Editing a minibinder against a CheY-like receiver domain

The target is a CheY chemotaxis protein or CheY-like receiver domain from Algoriphagus, possibly one domain of a larger protein. Its site combines a helical face with neighbouring loops.

Target sequence: MEFSEIVLIDDDKLYTEVVKRRLCGFGFRNKVRIFLDGSPAIDYIRSLSNNLNFQETILILLDLKMPVMDGWAFLDEFGKFDYHFKERFKIVVITNFIGMEQRNRAVSYKEVIGYYHKPFNKTSVRGILEDLKVSFYEE

Starting minibinder, 75 residues: MSRRERRRVVIVLRLLAYLHKRGKLTAEEAERLAEIILEADPDDQGDYAKDVMDYAMDLKGDDDPESRRLARLAQ

Folding the sequences together gives this model.
């Protein structure tokens, strides 16, 4: 179960660089693309939607708390893309928020397949891999 | 967390302070990298310390023998 690319959306520059190394240490060979807020991330995704040859699957690791365009605003803008295009994305939320209300809101977005507390760790990775397996069975 | 992993955390924190003293990291950068390690659950801190060390040595690299000695000891 592979993705062509992992997109990491989180405003903490040093944390994102460390997480990129953590992903490599877990054996991920994917290209990792970092966005420090939701706005350039949406622009990138829009460019993919205009590419007639885009057929790849992308894993998004999304933080909710960010300046400018936060993770909630990102999810709302992402929701506006065509249904078949959106199916190529699997979104995992990784955030500092603790609480069932925030979790329930996040998973109400169809492309959100998992919700984990920061920091990104072995437990997060194990959970994400399981969520991905479940997600592919449901398609 | 193992005694080896605890030692790695300590050594990497010293490396960050040393790189700051050498002007390779700002105080803010050194503090944030230390926070990334210390805010992790204890069972994950050793792994985070290794990744922080790799970031610091790869992107802020220093041919200084002390930096390399500390990085080697943290393996």
């Amino acid at each position: 179960m592979e993705f062509s690319e992992i997109v990491l959306i989180d405003d903490d520059k040093l944390y994102t660089e460390v997480v990129k190394r953590r992903l490599c240490g877990f054996g991920f060979r994917n290209k990792v693309r970092i966005f420090l807020d939701g706005s350039p991330a949406i622009d990138y995704i829009r460019s993919l939607s205009n590419n007639l040859n885009f057929q790849e699957t992308i894993l998004i690791l999304l933080d909710l708390k960010m300046p400018v365009m936060d993770g909630w605003a990102f999810l709302d803008e992402f929701g506006k893309f065509d249904y078949h295009f959106k199916e190529r994305f699997k979104i995992v939320v990784i955030t500092n928020f603790i609480g069932m209300e925030q979790r329930n809101r996040a998973v109400s977005y169809k492309e959100v397949i998992g919700y984990y507390h920061k920091p990104f760790n072995k437990t997060s990775v194990r959970g994400i891999l399981e969520d991905l397996k479940v997600s592919f069975y449901e398609e | 967390m193992s005694r080896r992993e605890r030692r790695r955390v300590v050594i990497v924190l010293r490396l960050l302070a040393y790189l700051h003293k050498r002007g390779k990291l700002t105080a803010e950068e050194a503090e944030r990298l230390a926070e990334i390690i210390l805010e992790a659950d204890p069972d994950d801190q050793g792994d985070y310390a290794k990744d922080v060390m790799d970031y610091a040595m790869d992107l802020k690299g220093d041919d200084d023998p002390e930096s390399r000695r500390l990085a080697r000891l943290a393996q």

On the target, hydrophobic Leu14, Tyr15 and Val18 lie beside charged Asp12, Glu17, Arg21 and Arg22, and the stretch from Pro119 to Lys122 completes the site. The binder meets them with helices 2 and 3. All structures and outcomes here are computed, not measured. Each variant is built on the best design so far, the incumbent, and its edits are kept only if it takes over.

Variant 1. Tyr48→Ser changes a helix 3 residue that rests against target Val18, Arg22, Pro119 and Phe120 and hydrogen-bonds to the Phe120 backbone. Predicted binding strength seems lower than for the incumbent. Serine only grazes Arg22, and binder Asp47 stops packing against that arginine. Serine is probably too short to fill the space or reach the backbone.

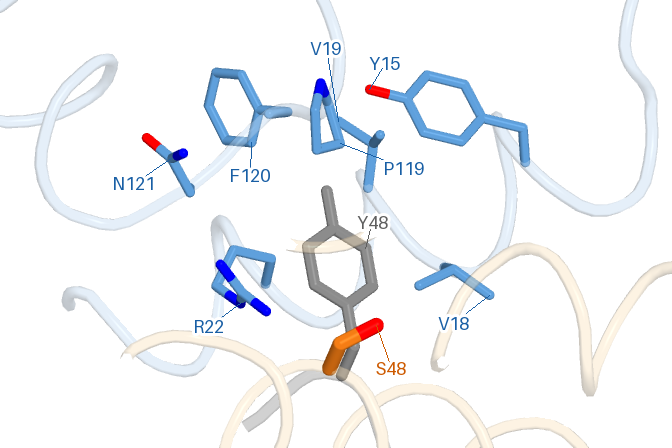
Tyr48→Ser near target Val18, Arg22 and Phe120, with the old side chain gray, the new one orange and target residues blue. Throughout, dashed lines are the polar contacts of just the one model drawn; the text counts only contacts that most of the models share.

Variant 2. Ala30→Tyr and Ile36→Pro in helix 2 come with Asp54→Lys in helix 3. Ile36 covers target Leu14, Tyr15 and Val18, Asp54 brushes Arg21, and Ala30 has no lasting contact. Predicted affinity after these edits is sharply reduced. No reliable binding mode emerges. Proline, a helix breaker, is a plausible cause, but it isn't tested alone.

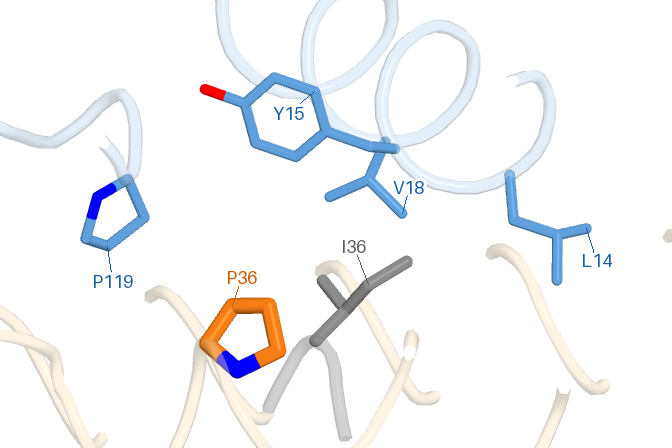
Ile36→Pro beside target Leu14, Tyr15 and Val18.

Variant 3. Asp51→Ser replaces a helix 3 acid that lies against target Arg21 and Arg22 and forms a salt bridge with the latter. The edit probably improves modelled binding, and this becomes the incumbent. Serine still touches both arginines, while binder Asp44 gains a salt bridge to Arg22. A small neutral residue may free that arginine to pair with another acid.

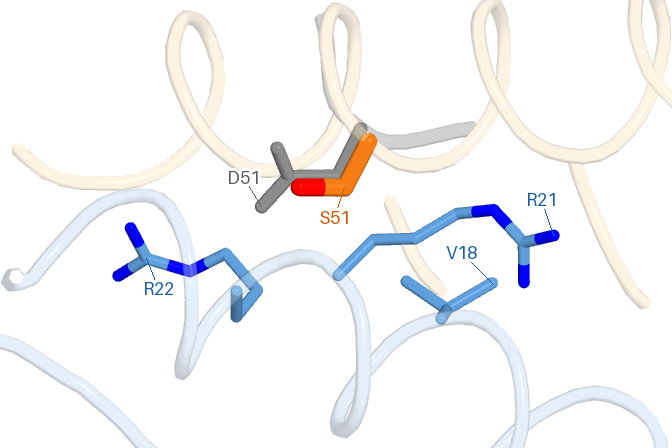
Asp51→Ser beside target Val18, Arg21 and Arg22.

Variant 4. Ser51→Trp edits the same position, which still touches target Arg21 and Arg22. The modelled association with the target is much weaker than in the incumbent. The binder can't be placed with confidence, so I can only infer that an indole ring is too bulky here.

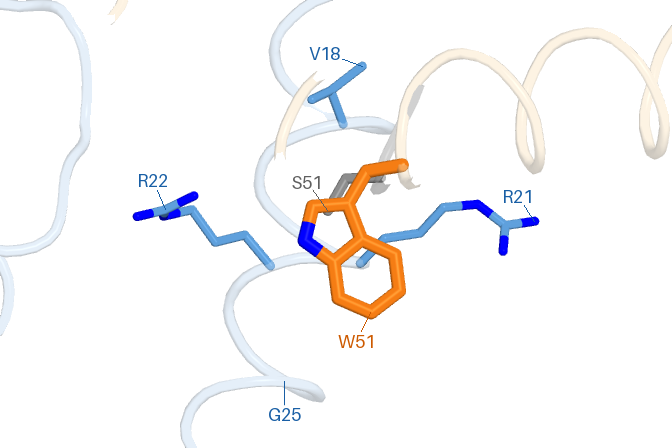
Ser51→Trp near target Arg21, Arg22 and Gly25.

Variant 5. Ile36→Phe puts an aromatic ring where isoleucine meets target Leu14, Tyr15 and Val18. I'd call it a heavy loser for predicted binding. Phenylalanine touches the same residues, but binder Leu33 loses Leu14 and binder Asp47 loses its salt bridge to Arg22. The larger ring may disturb how both helices sit, which suggests that shape matters as well as hydrophobicity.

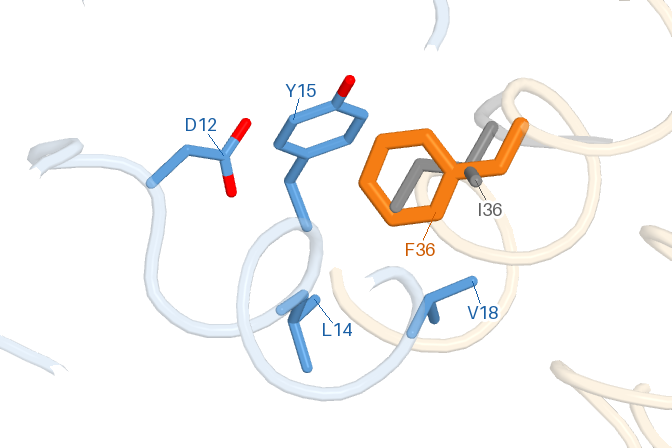
Ile36→Phe with target Leu14, Tyr15 and Val18.

Variant 6. Asp44→Trp, Tyr48→Ala and Asp58→Trp all fall in helix 3. Asp44 pairs with target Arg22, touches Asn121 and hydrogen-bonds to the Lys122 backbone; Tyr48 meets Val18, Arg22 and Phe120; Asp58 pairs with Arg21. Computed binding strength looks far lower than the incumbent's. The binder shifts: Trp44 lies along target Phe120 and Lys122 to Ser124, Ala48 touches Phe120, and Trp58 leans on Arg21. Binder Ile36 leaves Leu14 and Val18 for Phe120. The new packing apparently can't repay the lost interactions.

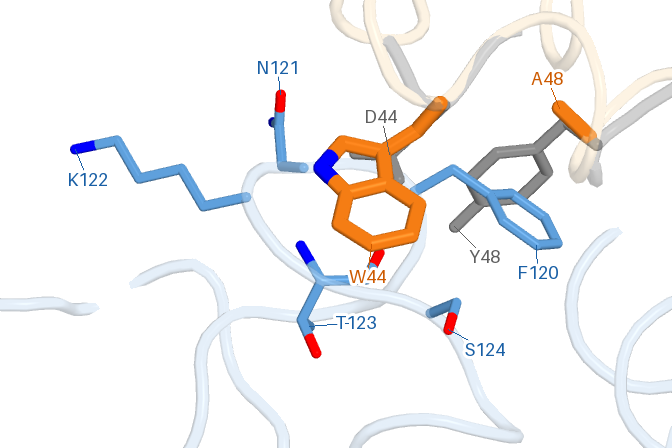
Asp44→Trp and Tyr48→Ala near target Phe120 to Ser124, with the old binder laid onto the new pose.

Variant 7. Ala40→Ile, Asp44→Ser and Ser51→Glu alter a loop residue that skims target Pro119, an acid paired with Arg22, and the serine against Arg21 and Arg22. Expected affinity for the target drops steeply. There is no dependable pose to inspect. Losing the acid at 44 or crowding position 51 could each contribute.

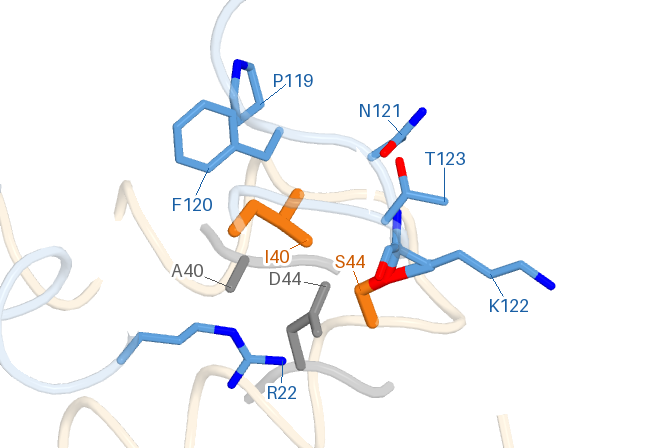
Asp44→Ser and Ala40→Ile near target Arg22, Pro119 and Asn121.

Variant 8. Ala40→Val, Asp44→Phe and Asp54→Asn come together. Ala40 and Asp54 only graze target Pro119 and Arg21 respectively, whereas Asp44 engages Arg22, Asn121 and Lys122. The combination is predicted to impair binding severely. Its placement on the target is uncertain. I suspect the loss of the well-connected acid at 44, though the edits can't be separated.

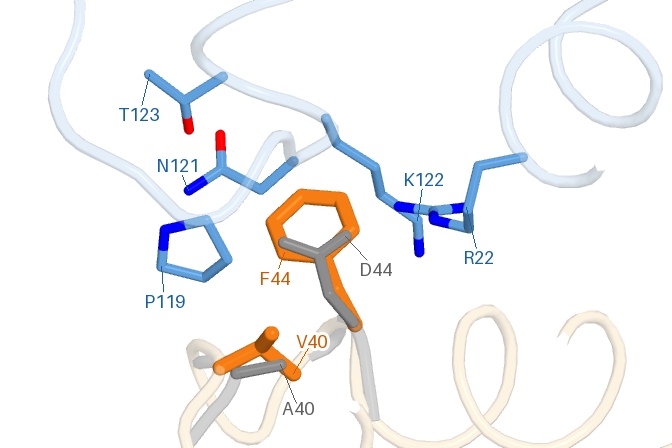
Asp44→Phe and Ala40→Val near target Arg22, Pro119 and Lys122, with the variant laid onto the earlier design's pose.

Variant 9. Tyr55→His changes the helix 3 ring spanning target Leu14, Glu17 and Arg21. In this variant, the computed hold on the target is weaker than in the incumbent. Histidine keeps Glu17 and Arg21 but misses Leu14, and binder Asp54 replaces Ser51 against Arg21. The smaller, more polar ring probably covers the hydrophobic patch less well.

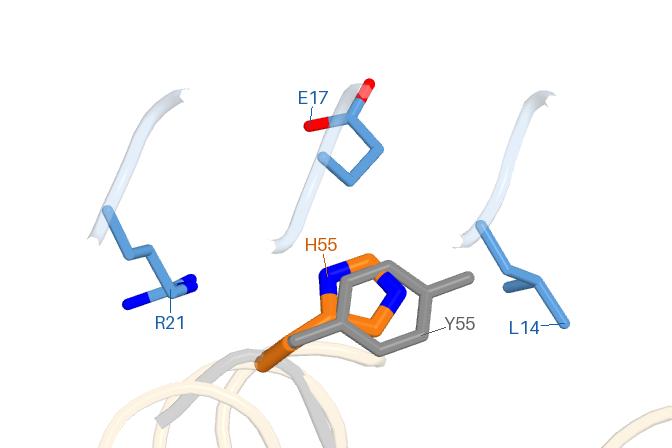
Tyr55→His beside target Leu14, Glu17 and Arg21.

Variant 10. Leu33→Ala and Glu39→Val in helix 2 accompany Asp44→Glu. Leu33 sits on target Leu14, Glu39 skims Pro119, and Asp44 links Arg22 with Asn121 and Lys122. I'd rate this set a big loser for modelled binding. Glu44 keeps the aspartate's interactions and adds packing on Lys122, but Val39 has no stable contact, Ala33 hardly reaches Leu14, and binder Glu29 loses it. Uncovering Leu14 may be the main cost.

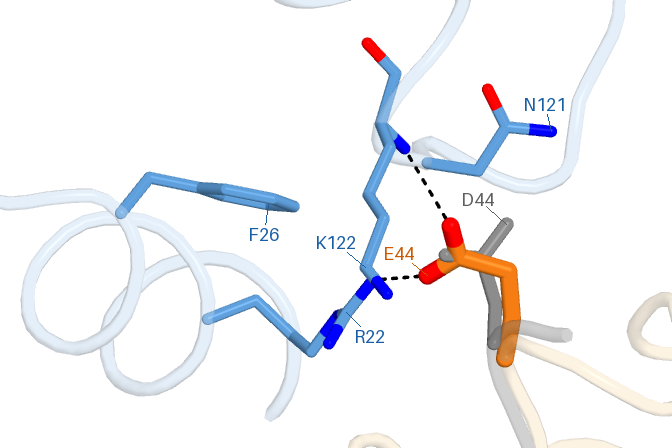
Asp44→Glu with target Arg22, Phe26, Asn121 and Lys122.

Variant 11. Tyr18→His and Glu39→Arg now accompany Asp44→Glu. Binder Tyr18, in helix 1, has no regular target contact; Glu39 grazes target Pro119, and Asp44 meets Arg22, Asn121 and Lys122. Predicted binding strength seems higher than for the incumbent, so all three edits carry forward. His18 and Arg39 make no lasting contacts. Glu44 again adds packing on Lys122, and binder Asp54 settles against Arg21. Glutamate's extra reach may help, though this variant alone can't establish that.

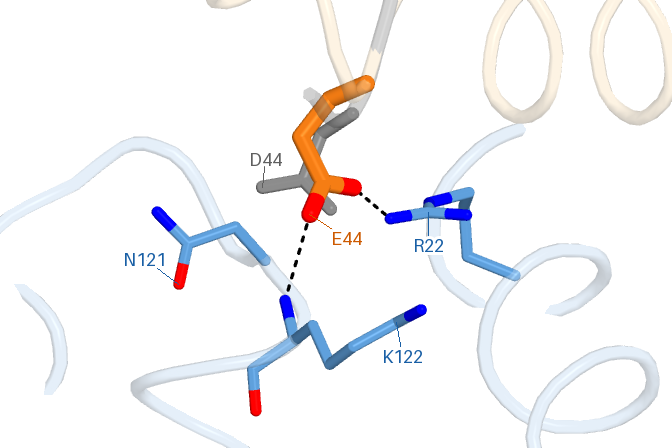
Asp44→Glu beside target Arg22, Asn121 and Lys122.

Variant 12. Asp41→Asn neutralizes a loop residue that just brushes target Asn121. Computed affinity after the edit is reduced. Asparagine makes the same glancing contact, while binder Ser51 loses a hydrogen bond to the Arg22 backbone and Asp54 comes off Arg21. The local contacts don't explain this, so the effect may be indirect.

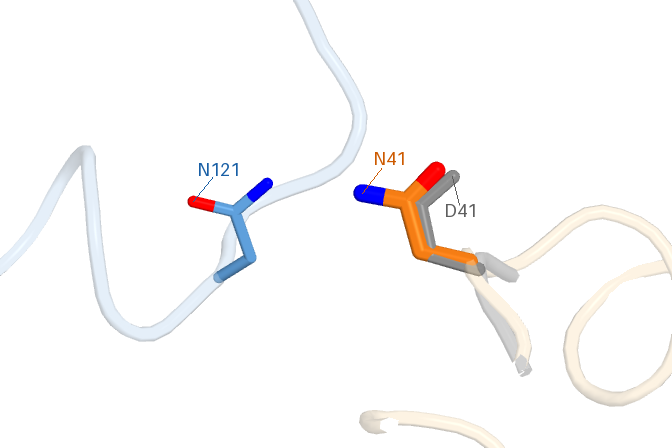
Asp41→Asn next to target Asn121.

Variant 13. Asp47→Asn, Ser51→Asp and Asp54→Ser redistribute charge along helix 3. Asp47 pairs with target Arg22, Asp54 touches Arg21, and Ser51 contacts both, including the Arg22 backbone. These edits are expected to impair binding greatly. Asn47 and Ser54 scarcely reach their arginines, Asp51 trades the backbone hydrogen bond for a salt bridge, and binder Asp41 gains a hydrogen bond to Asn121. An acid at 51 seems a poor substitute for those removed.

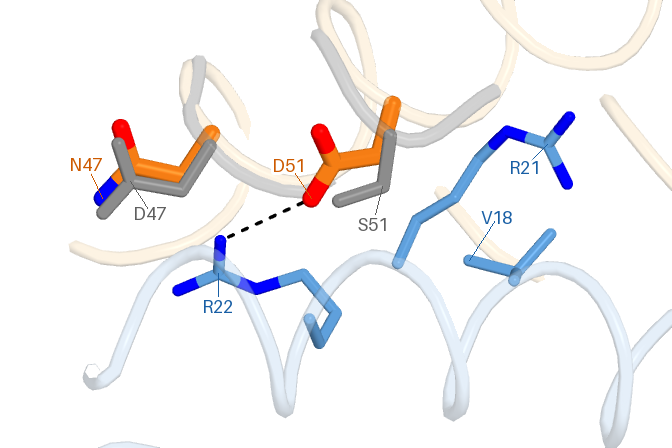
Ser51→Asp and Asp47→Asn with target Val18, Arg21 and Arg22.

Variant 14. Ile36→Val, Val52→Thr and Asp58→Trp change the isoleucine on target Leu14, Tyr15 and Val18, a helix 3 valine on Val18, and the acid paired with Arg21. The predicted interaction is far weaker than in the incumbent. Val36 misses Leu14, Thr52 and Trp58 only graze their partners, and binder Asp54 loses Arg21. Thinner hydrophobic packing and the missing salt bridge could both matter.

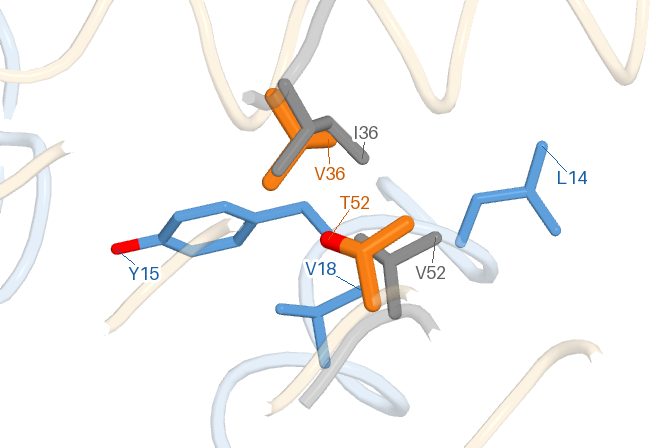
Ile36→Val and Val52→Thr near target Leu14, Tyr15 and Val18.

Variant 15. Asp47→Phe replaces an acid that forms a salt bridge with target Arg22. On predicted binding, I'd call it a loser by a wide margin. No convincing complex forms. A bulky neutral ring can't make that ion pair, which is the likely reason.

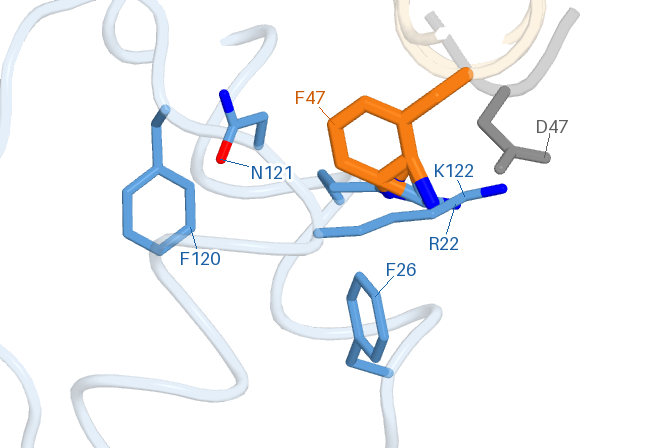
Asp47→Phe near target Arg22, Phe26 and Lys122.

Variant 16. Glu44→Asp restores the starting residue where glutamate engages target Arg22, Asn121 and Lys122. Modelled binding strength appears lower than the incumbent's. Aspartate keeps Arg22 and Asn121 but loses both packing and hydrogen bonding at Lys122. Binder Ser51 also loses its backbone hydrogen bond, and Asp54 its Arg21 contact. This isolates a benefit from glutamate, probably its additional methylene of reach.

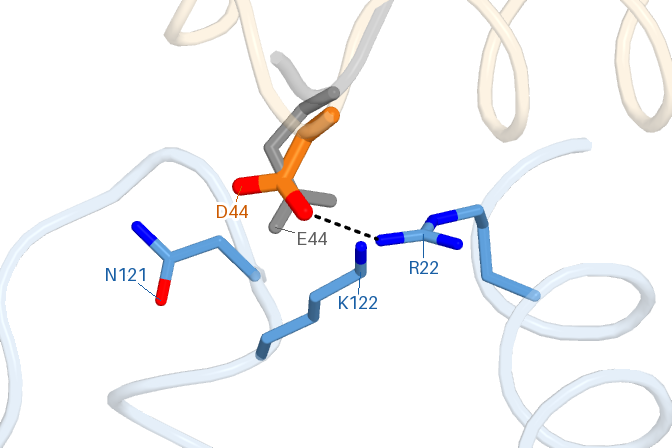
Glu44→Asp with target Arg22, Asn121 and Lys122.

Variant 17. Ile36→Lys, Asp47→Val and Tyr55→His involve both interface helices. Ile36 covers target Leu14, Tyr15 and Val18, Asp47 pairs with Arg22, and Tyr55 spans Leu14, Glu17 and Arg21. Predicted affinity is greatly reduced. No pose is trustworthy. Histidine at 55 is already unfavorable alone, and a charge on the hydrophobic patch plus a lost acid plausibly add to that.

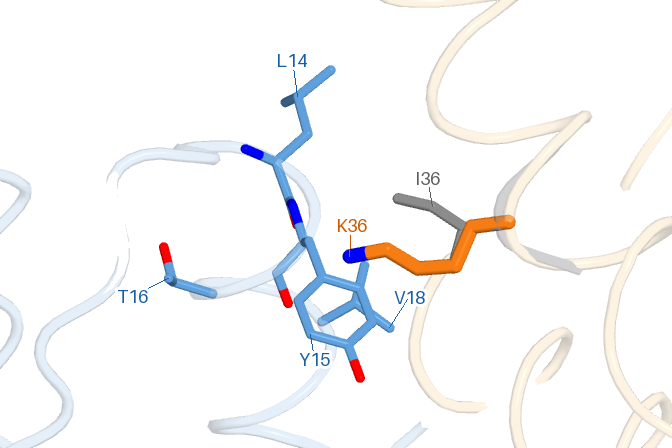
Ile36→Lys near target Leu14, Tyr15 and Val18, with the variant laid onto the earlier design's pose.

The best design overall is variant 11, carrying Tyr18→His, Glu39→Arg, Asp44→Glu and Asp51→Ser. It is predicted to bind far better than the start, with a confidently modelled interface.

Final sequence: MSRRERRRVVIVLRLLAHLHKRGKLTAEEAERLAEIILRADPDEQGDYAKSVMDYAMDLKGDDDPESRRLARLAQ

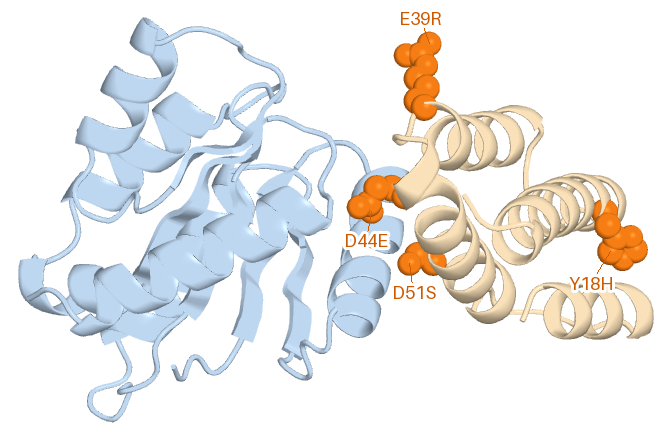
The final complex, with the target pale blue, the binder pale orange and side chains that differ from the start as orange spheres.

For this target, the predictions favor closely fitted cover over Leu14, Tyr15 and Val18. The binder supplies it with aliphatic Leu33, Ile36 and Val52 and with tyrosines at 48 and 55, Tyr48 also hydrogen-bonding to the target's Phe120 backbone. Binder Glu29 and Arg32 add packing on Leu14, and Arg32 pairs with target Asp12, though neither position is tested.

Around the target's arginines, the predictions favor well-placed acids over simply more negative charge. Binder Glu44 and Asp47 pair with Arg22, with glutamate long enough to pack on Lys122 too, while Asp58 pairs with Arg21. Position 51 does best with a small neutral serine, and loop position 41 prefers aspartate to asparagine. The predictions disfavor aromatic rings at 36, 47 or 51, smaller replacements for either interface tyrosine, and combinations that uncover Leu14 or remove the acids at 44, 47 or 58.